# Substitutions in a nanobody directed at the FapD peptidase domain

Our target was the peptidase C39 domain of FapD, a probable functional amyloid protease from Pseudomonas fluorescens: QKTDFSCGAAALATILRQAYWLDVDEEHVIKGMLVNADQDLVRTQGFSMLDMKRYLESIGMRARGYKIGPDTLLTVKIPVVVLVEIRGYKHFVVMQRAEKDWVYIGDPVLGNKRLSRDDFLAGWNGIVFAV

Our starting binder was this nanobody: QVQLVESGGGLVQPGGSLRLSCVASGFTFSRSPSIILGWFRQAPGKEREGLSLISDAGGPDTSYSDSVKGRFTISRDNAKNTVYLQMNSLKPEDTAVYYCVAFDIGKGRYDSYWGQGTQVTVSS

Structure prediction before any mutation:
């Protein structure tokens, strides 16, 4: 069972292109994160939210992780990165919005999808990463 | 059997310059577009830190740590299967063992290959 090591970079590249109009791709973000990352941790666990935060700060942007409850999730009005287990894989995805019954995600591997609220919550650690 | 061999280290005075080279064998840069090449260093008593990375084409596909941006320049020569680090305006705090690295990230993989390192000492 492994997190796809680059899915955090793919999620960030998506947000940076779509919300911030930066001309970056996944490889560009990977290079930016690798240069400051702990290589042993990346090899065994993939990129972390800390790796993503360090990268964004290096390009002049701010990002924060917030631990929030399920009802607070409905109040999130911007795309955020979340770590979720979907179909047996833990990976970073972009949460585009949450509704009472459904959570809409952009998955770097599986594309745009929706998950039932229960399925999302079962795989989610309660943290949203806002750029 | 991927191998990376660094050269070009040595003793230099503050303000000076060095150019490190890293020759790769066991793969060909031009036929390995998923390979990210770069340089890390480790000073005595400190954790290994990244300095610069470059991907297939060079140029705008580089990244630099804040500590060396503006002073160090990474480049590559695909014909010689070699990556370089031009280090200018060297400071005593740049004293470290410098490592060449290749990250293979193709198809969702993560593999890294490291050289044995070359010592750079900046001292008056």
């Amino acid at each position: 069972q492994k997190t796809d090591f680059s899915c955090g970079a793919a999620a960030l590249a998506t947000i940076l292109r779509q919300a911030y109009w930066l001309d970056v791709d996944e490889e560009h973000v990977i290079k930016g994160m690798l240069v400051n990352a702990d290589q042993d941790l990346v090899r065994t666990q993939g990129f972390s939210m800390l790796d993503m935060k360090r990268y964004l700060e290096s390009i002049g942007m701010r990002a924060r992780g917030y631990k929030i409850g399920p009802d607070t999730l409905l109040t999130v009005k911007i795309p955020v990165v979340v770590l979720v287990e979907i179909r047996g894989y833990k990976h970073f995805v972009v949460m585009q919005r949450a509704e009472k019954d459904w959570v809409y995600i952009g998955d770097p591997v599986l594309g745009n999808k929706r998950l039932s609220r229960d399925d999302f919550l079962a795989g989610w650690n309660g943290i949203v990463f806002a750029v | 059997q991927v191998q990376l061999v660094e050269s070009g280290g040595g003793l230099v005075q503050p303000g000076g310059s060095l150019r490190l080279s890293c020759v790769a064998s066991g793969f060909t840069f031009s036929r390995s577009p998923s390979i990210i090449l770069g340089w890390f260093r480790q000073a005595p008593g400190k954790e290994r830190e990244g300095l610069s990375l470059i991907s297939d084409a060079g140029g705008p596909d580089t990244s630099y740590s804040d500590s060396v941006k503006g002073r160090f320049t990474i480049s590559r020569d695909n014909a010689k299967n070699t990556v370089y680090l031009q280090m200018n305006s060297l400071k005593p705090e740049d004293t470290a063992v410098y490592y060449c690295v290749a990250f293979d990230i193709g198809k969702g993989r993560y593999d890294s290959y490291w050289g044995q390192g070359t010592q750079v000492t900046v001292s008056s």

The site was mostly helical, taking in target residues from E27 to R43, with F5 on a loop alongside. It offered hydrophobic side chains, such as F5, L34 and V42, among polar and charged ones, such as E27, K31 and Q39. The nanobody met it with all three CDR loops and part of its framework. Numbering here is sequential along each chain, with no antibody scheme. Every structure and every verdict on binding came from prediction, not measurement.

## I36V

We begin in CDR1, where I36V was predicted to impair binding. The isoleucine had rested against target K31, and with valine the model could not place the nanobody reliably. Valine is one carbon smaller, so it may have fallen short of the lysine's hydrocarbon stem.

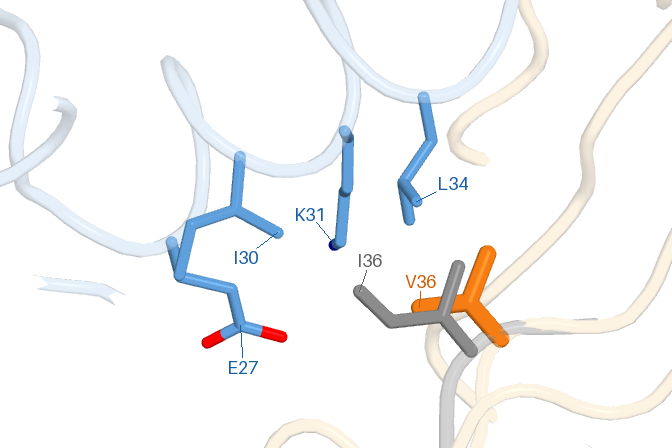
I36V, with the old side chain in gray, the new one in orange, and target E27, I30, K31 and L34 in blue. Only one of the repeated predictions is pictured each time, with dashes for its possible hydrogen bonds; the text goes by what most predictions agree on, which may be fewer bonds.

## I105Y

The design with I105Y in CDR3 was predicted to bind worse than the start. I105 had made hydrophobic contact with target F5 and I30. Tyrosine gave no dependable complex to inspect, but its rigid ring and polar tip may have suited that patch poorly.

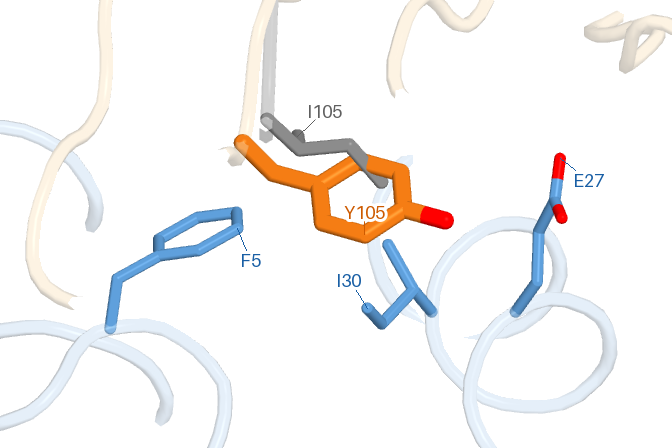
I105Y, shown with target F5, E27 and I30.

## S55N

For S55N, in CDR2, the predicted effect was negative. Serine had formed a hydrogen bond with target E27 while lying against target K31. Asparagine can donate hydrogen bonds too, so size or geometry may have been the trouble, although its placement was too uncertain to tell.

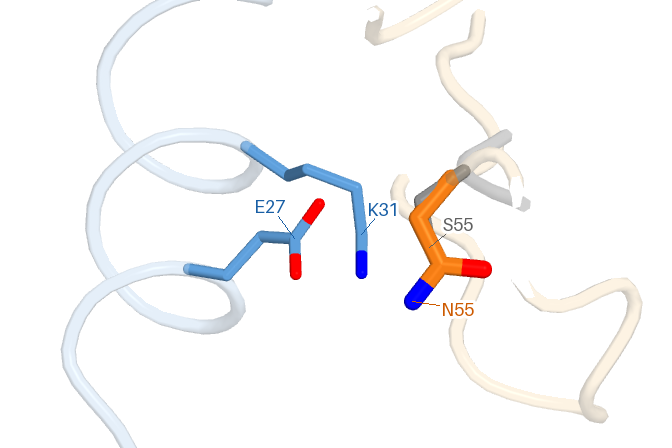
S55N beside target E27 and K31.

## Y110W

Y110W made the nanobody less likely to bind, by the model. This CDR3 tyrosine had nestled among target F5, L34, V42 and R43, with a hydrogen bond to target Q39. No trustworthy arrangement emerged for tryptophan, whose double ring was perhaps too bulky for that space.

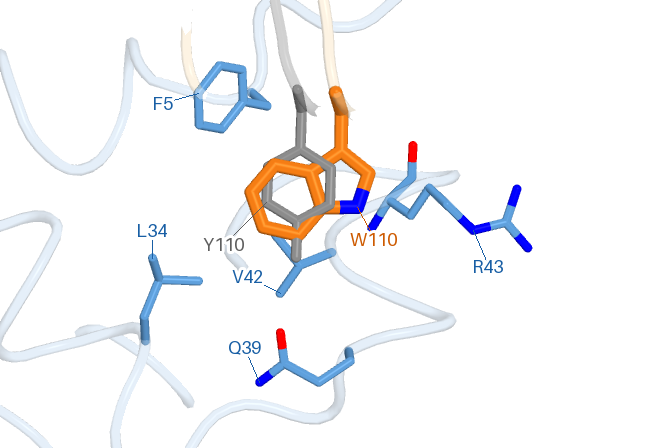
Y110W among target F5, L34, Q39, V42 and R43.

## S55A

Back in CDR2, S55A was predicted to impair binding. Alanine lacks the hydroxyl that had bonded to target E27, and the modelled complex became uncertain. Because alanine adds no bulk, the result suggested that the hydroxyl itself was useful.

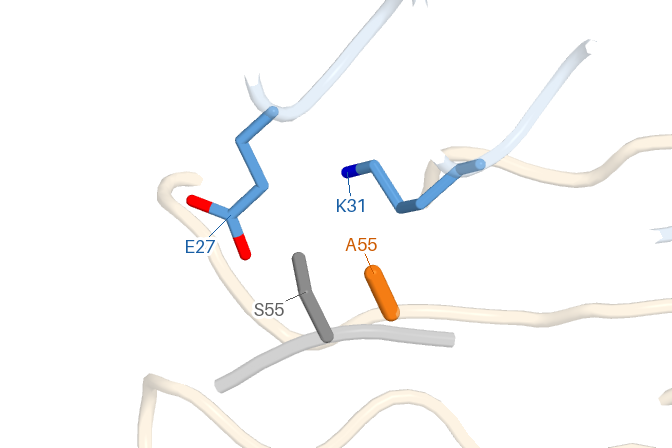
S55A, shown with target E27 and K31.

## F103V + Y110I

Two CDR3 substitutions came together in F103V + Y110I, and their predicted effect was negative. F103 had lain against target L34 and Q39, which Y110 also touched. Replacing both rings with smaller, beta-branched side chains may have left gaps there, but we had no reliable structure and could not divide the blame.

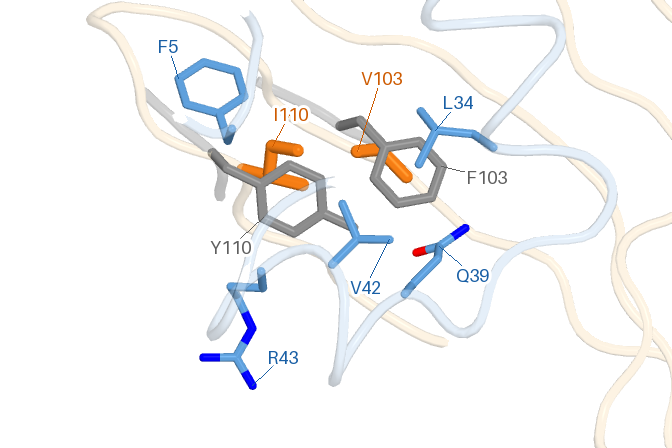
F103V + Y110I with target F5, L34, Q39, V42 and R43.

## I36D

With I36D, the nanobody was predicted to bind worse than the start. You might expect aspartate to pair with target K31, which isoleucine had touched, yet no convincing complex formed. Hydrophobic contact with the lysine's stem may have mattered more, and nearby target E27 could have repelled the acid.

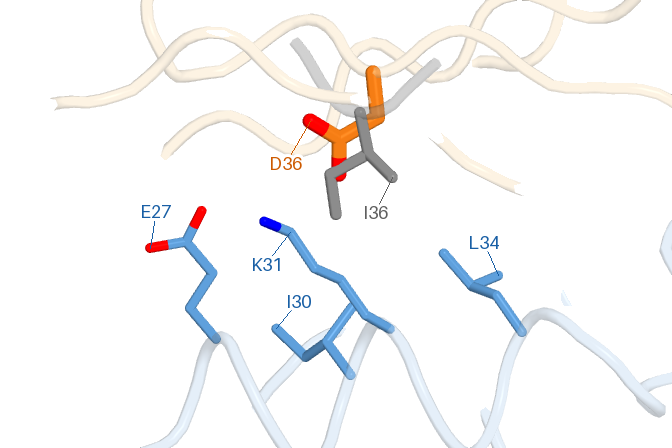
I36D near target E27, I30, K31 and L34.

## I105F

The I105F design was less likely to bind, by the model. Phenylalanine kept the hydrophobic character of the isoleucine that had met target F5 and I30, but its own contacts could not be established. Taken with tyrosine, it pointed to ring size or shape as the likely difficulty.

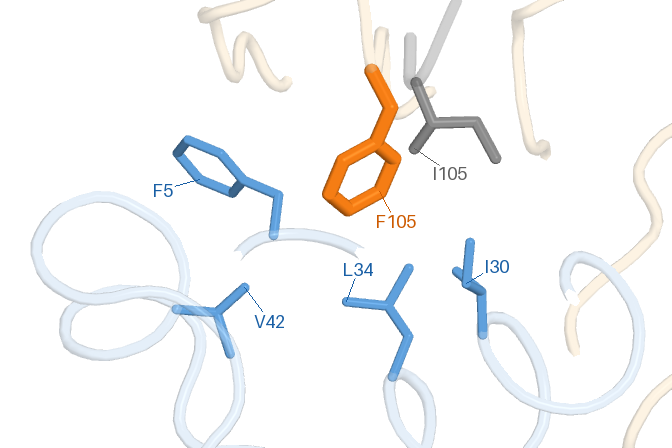
I105F alongside target F5, I30, L34 and V42.

## P60S

P60S, in CDR2, had a negative predicted effect, leaving the start as the best design so far. Proline had only grazed target H28, and the serine design had no well-defined placement. The contacts did not explain this result, though proline's rigidity may have helped shape the loop.

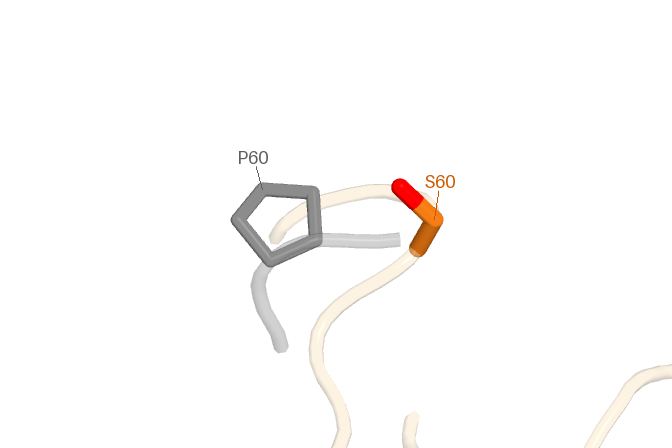
P60S, with the variant laid onto the earlier design's pose and no target residue close enough to draw.

## Y110F

Y110F was predicted to improve binding. Removing the hydroxyl cost the hydrogen bond to target Q39, while the ring stayed against target F5, L34, V42 and R43. In such largely hydrophobic surroundings, that bond may not have repaid the cost of stripping water from the hydroxyl. We carried F110 forward in the best design so far.

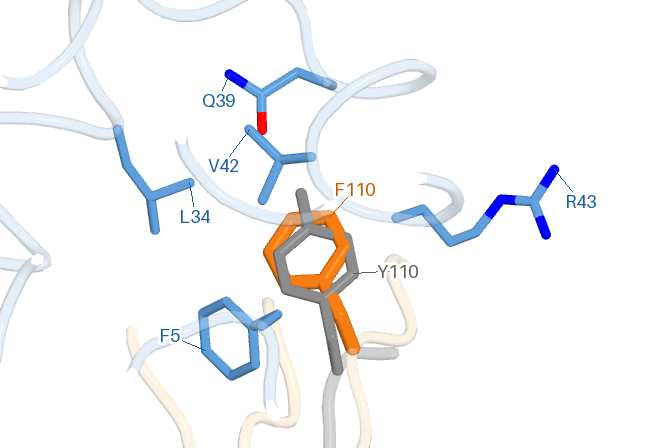
Y110F among target F5, L34, Q39, V42 and R43.

## I36H

Added to the F110 design, I36H had a strongly negative predicted effect. Where isoleucine had leaned on target K31, histidine yielded no credible arrangement. A flat, polar ring was presumably a poor replacement for an aliphatic side chain, and I36 stayed.

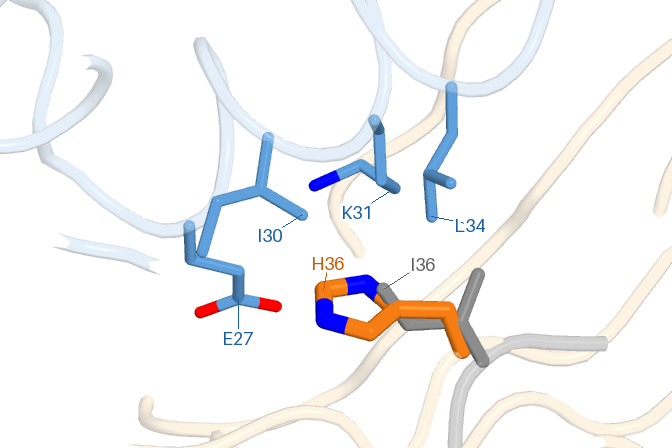
I36H, shown with target E27, I30, K31 and L34.

## D56Y

With D56Y in CDR2, the nanobody was predicted to bind better than the best design so far. The aspartate had sat near target E27, negative charge beside negative charge. Tyrosine made no lasting target contact, so relief of that repulsion was the likelier explanation, even though binder D61 now approached the similarly charged target D25. Y56 was carried forward with F110.

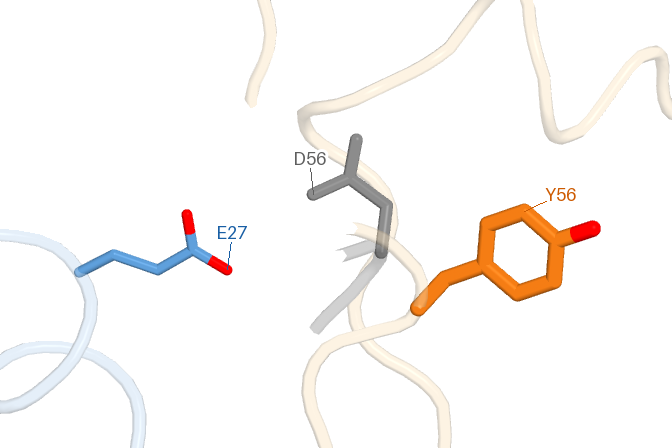
D56Y, shown with target E27.

## F103M + I105M

The pair F103M + I105M was predicted to impair binding severely. F103 had covered target L34 and Q39, and I105 had met target F5 and I30. With the methionines, the model found no secure fit. Flexible chains may have been unable to replace those firmer shapes, but neither substitution was tested alone, and neither was kept.

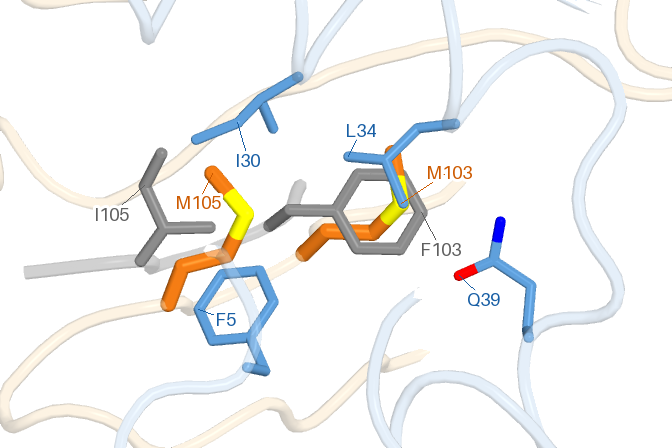
F103M + I105M with target F5, I30, L34 and Q39.

## S55H + F110M

S55H + F110M was predicted to bind far worse than the best design so far. Serine had by now been hydrogen-bonding to target E27 and K31; histidine touched both but bonded only to E27. Binder S63 also lost its hydrogen bond to the K31 backbone.

Methionine, meanwhile, retained phenylalanine's neighbours and added target Q39, and the like-charge approach of binder D61 to target D25 disappeared. The lost bonds around K31 therefore seemed a plausible cause, although we could not separate the two substitutions.

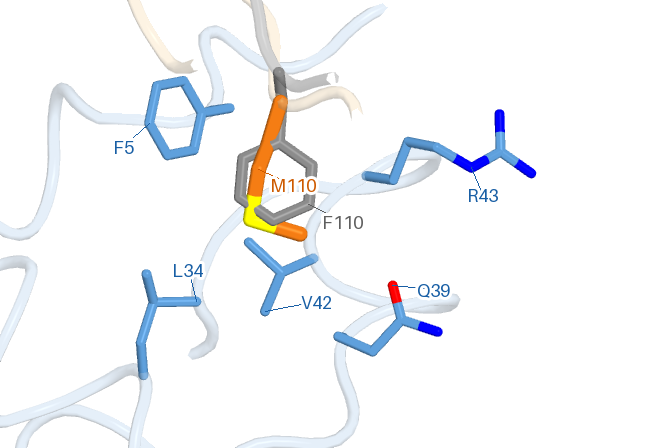
F110M among target F5, L34, Q39, V42 and R43.

## P33S + F110L

For P33S + F110L, the predicted effect was positive. In CDR1, proline had only brushed target E27, and serine made no consistent contact. Leucine sat against target F5, L34, V42 and R43, just as phenylalanine had. Elsewhere, binder D61 was no longer close to target D25, and binder I105 lost touch with target I30. Less repulsion may have helped, but the contacts did not single out either substitution. Both joined Y56 in the best design so far.

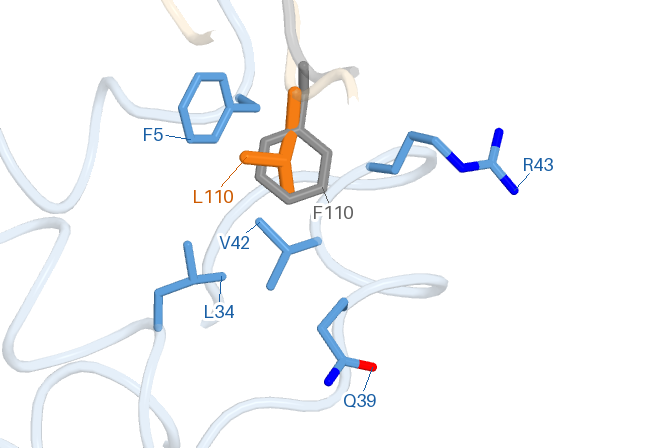
F110L among target F5, L34, Q39, V42 and R43.

## I36R

On that background, I36R left the nanobody less likely to bind, by the model. Isoleucine had rested against target E27 and K31. Arginine held no stable contact, and the nanobody sat differently on the target. Its long, charged side chain may have been hard to accommodate beside K31.

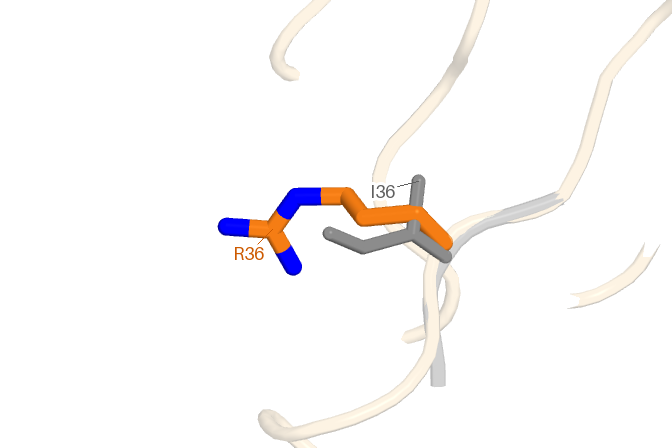
I36R, with the old binder laid onto the new pose and no target residue close enough to draw.

## What this target wanted from a binder

The best design overall carried P33S + D56Y + Y110L: QVQLVESGGGLVQPGGSLRLSCVASGFTFSRSSSIILGWFRQAPGKEREGLSLISYAGGPDTSYSDSVKGRFTISRDNAKNTVYLQMNSLKPEDTAVYYCVAFDIGKGRLDSYWGQGTQVTVSS

It was predicted to bind far better than the start, though confidence in its modelled interface was only moderate.

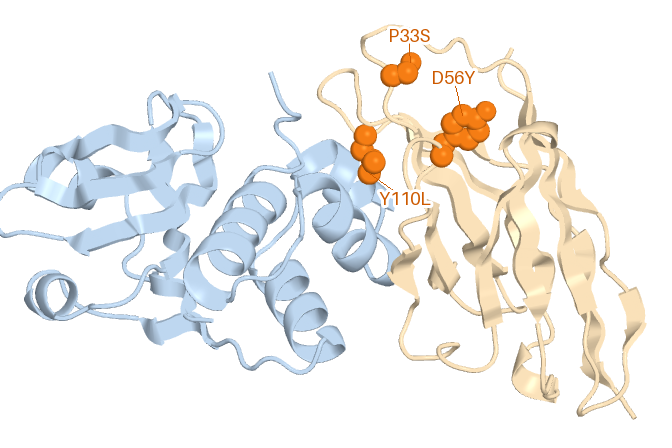
The whole final complex, with the target in pale blue, the binder in pale orange, and side chains that differ from the start as orange spheres.

The predictions favored hydrophobic CDR3 side chains over the target's F5, L34 and V42 patch. At binder position 110, phenylalanine outranked tyrosine, and leucine did better still when accompanied by P33S. Binder I105 lay against target F5, and binder F103 against target L34 and Q39. Framework F40 and W114 also met target Q39, and binder L53 met target K31, L34 and V35, though these binder positions were never varied.

Around target E27 and K31, the predictions favored isoleucine at binder position 36 and a small hydrogen-bonding serine at 55. In the final model, binder S63 bonded to the K31 backbone, while binder D61 formed a salt bridge with K31 and a hydrogen bond with target H28.

As for what to avoid in the binder, the predictions argued against aromatic rings at 105, tryptophan at 110, smaller, polar or charged replacements at 36, and serine in place of proline at 60. At 56, facing the target's acidic E27, they favored a neutral side chain over another acid.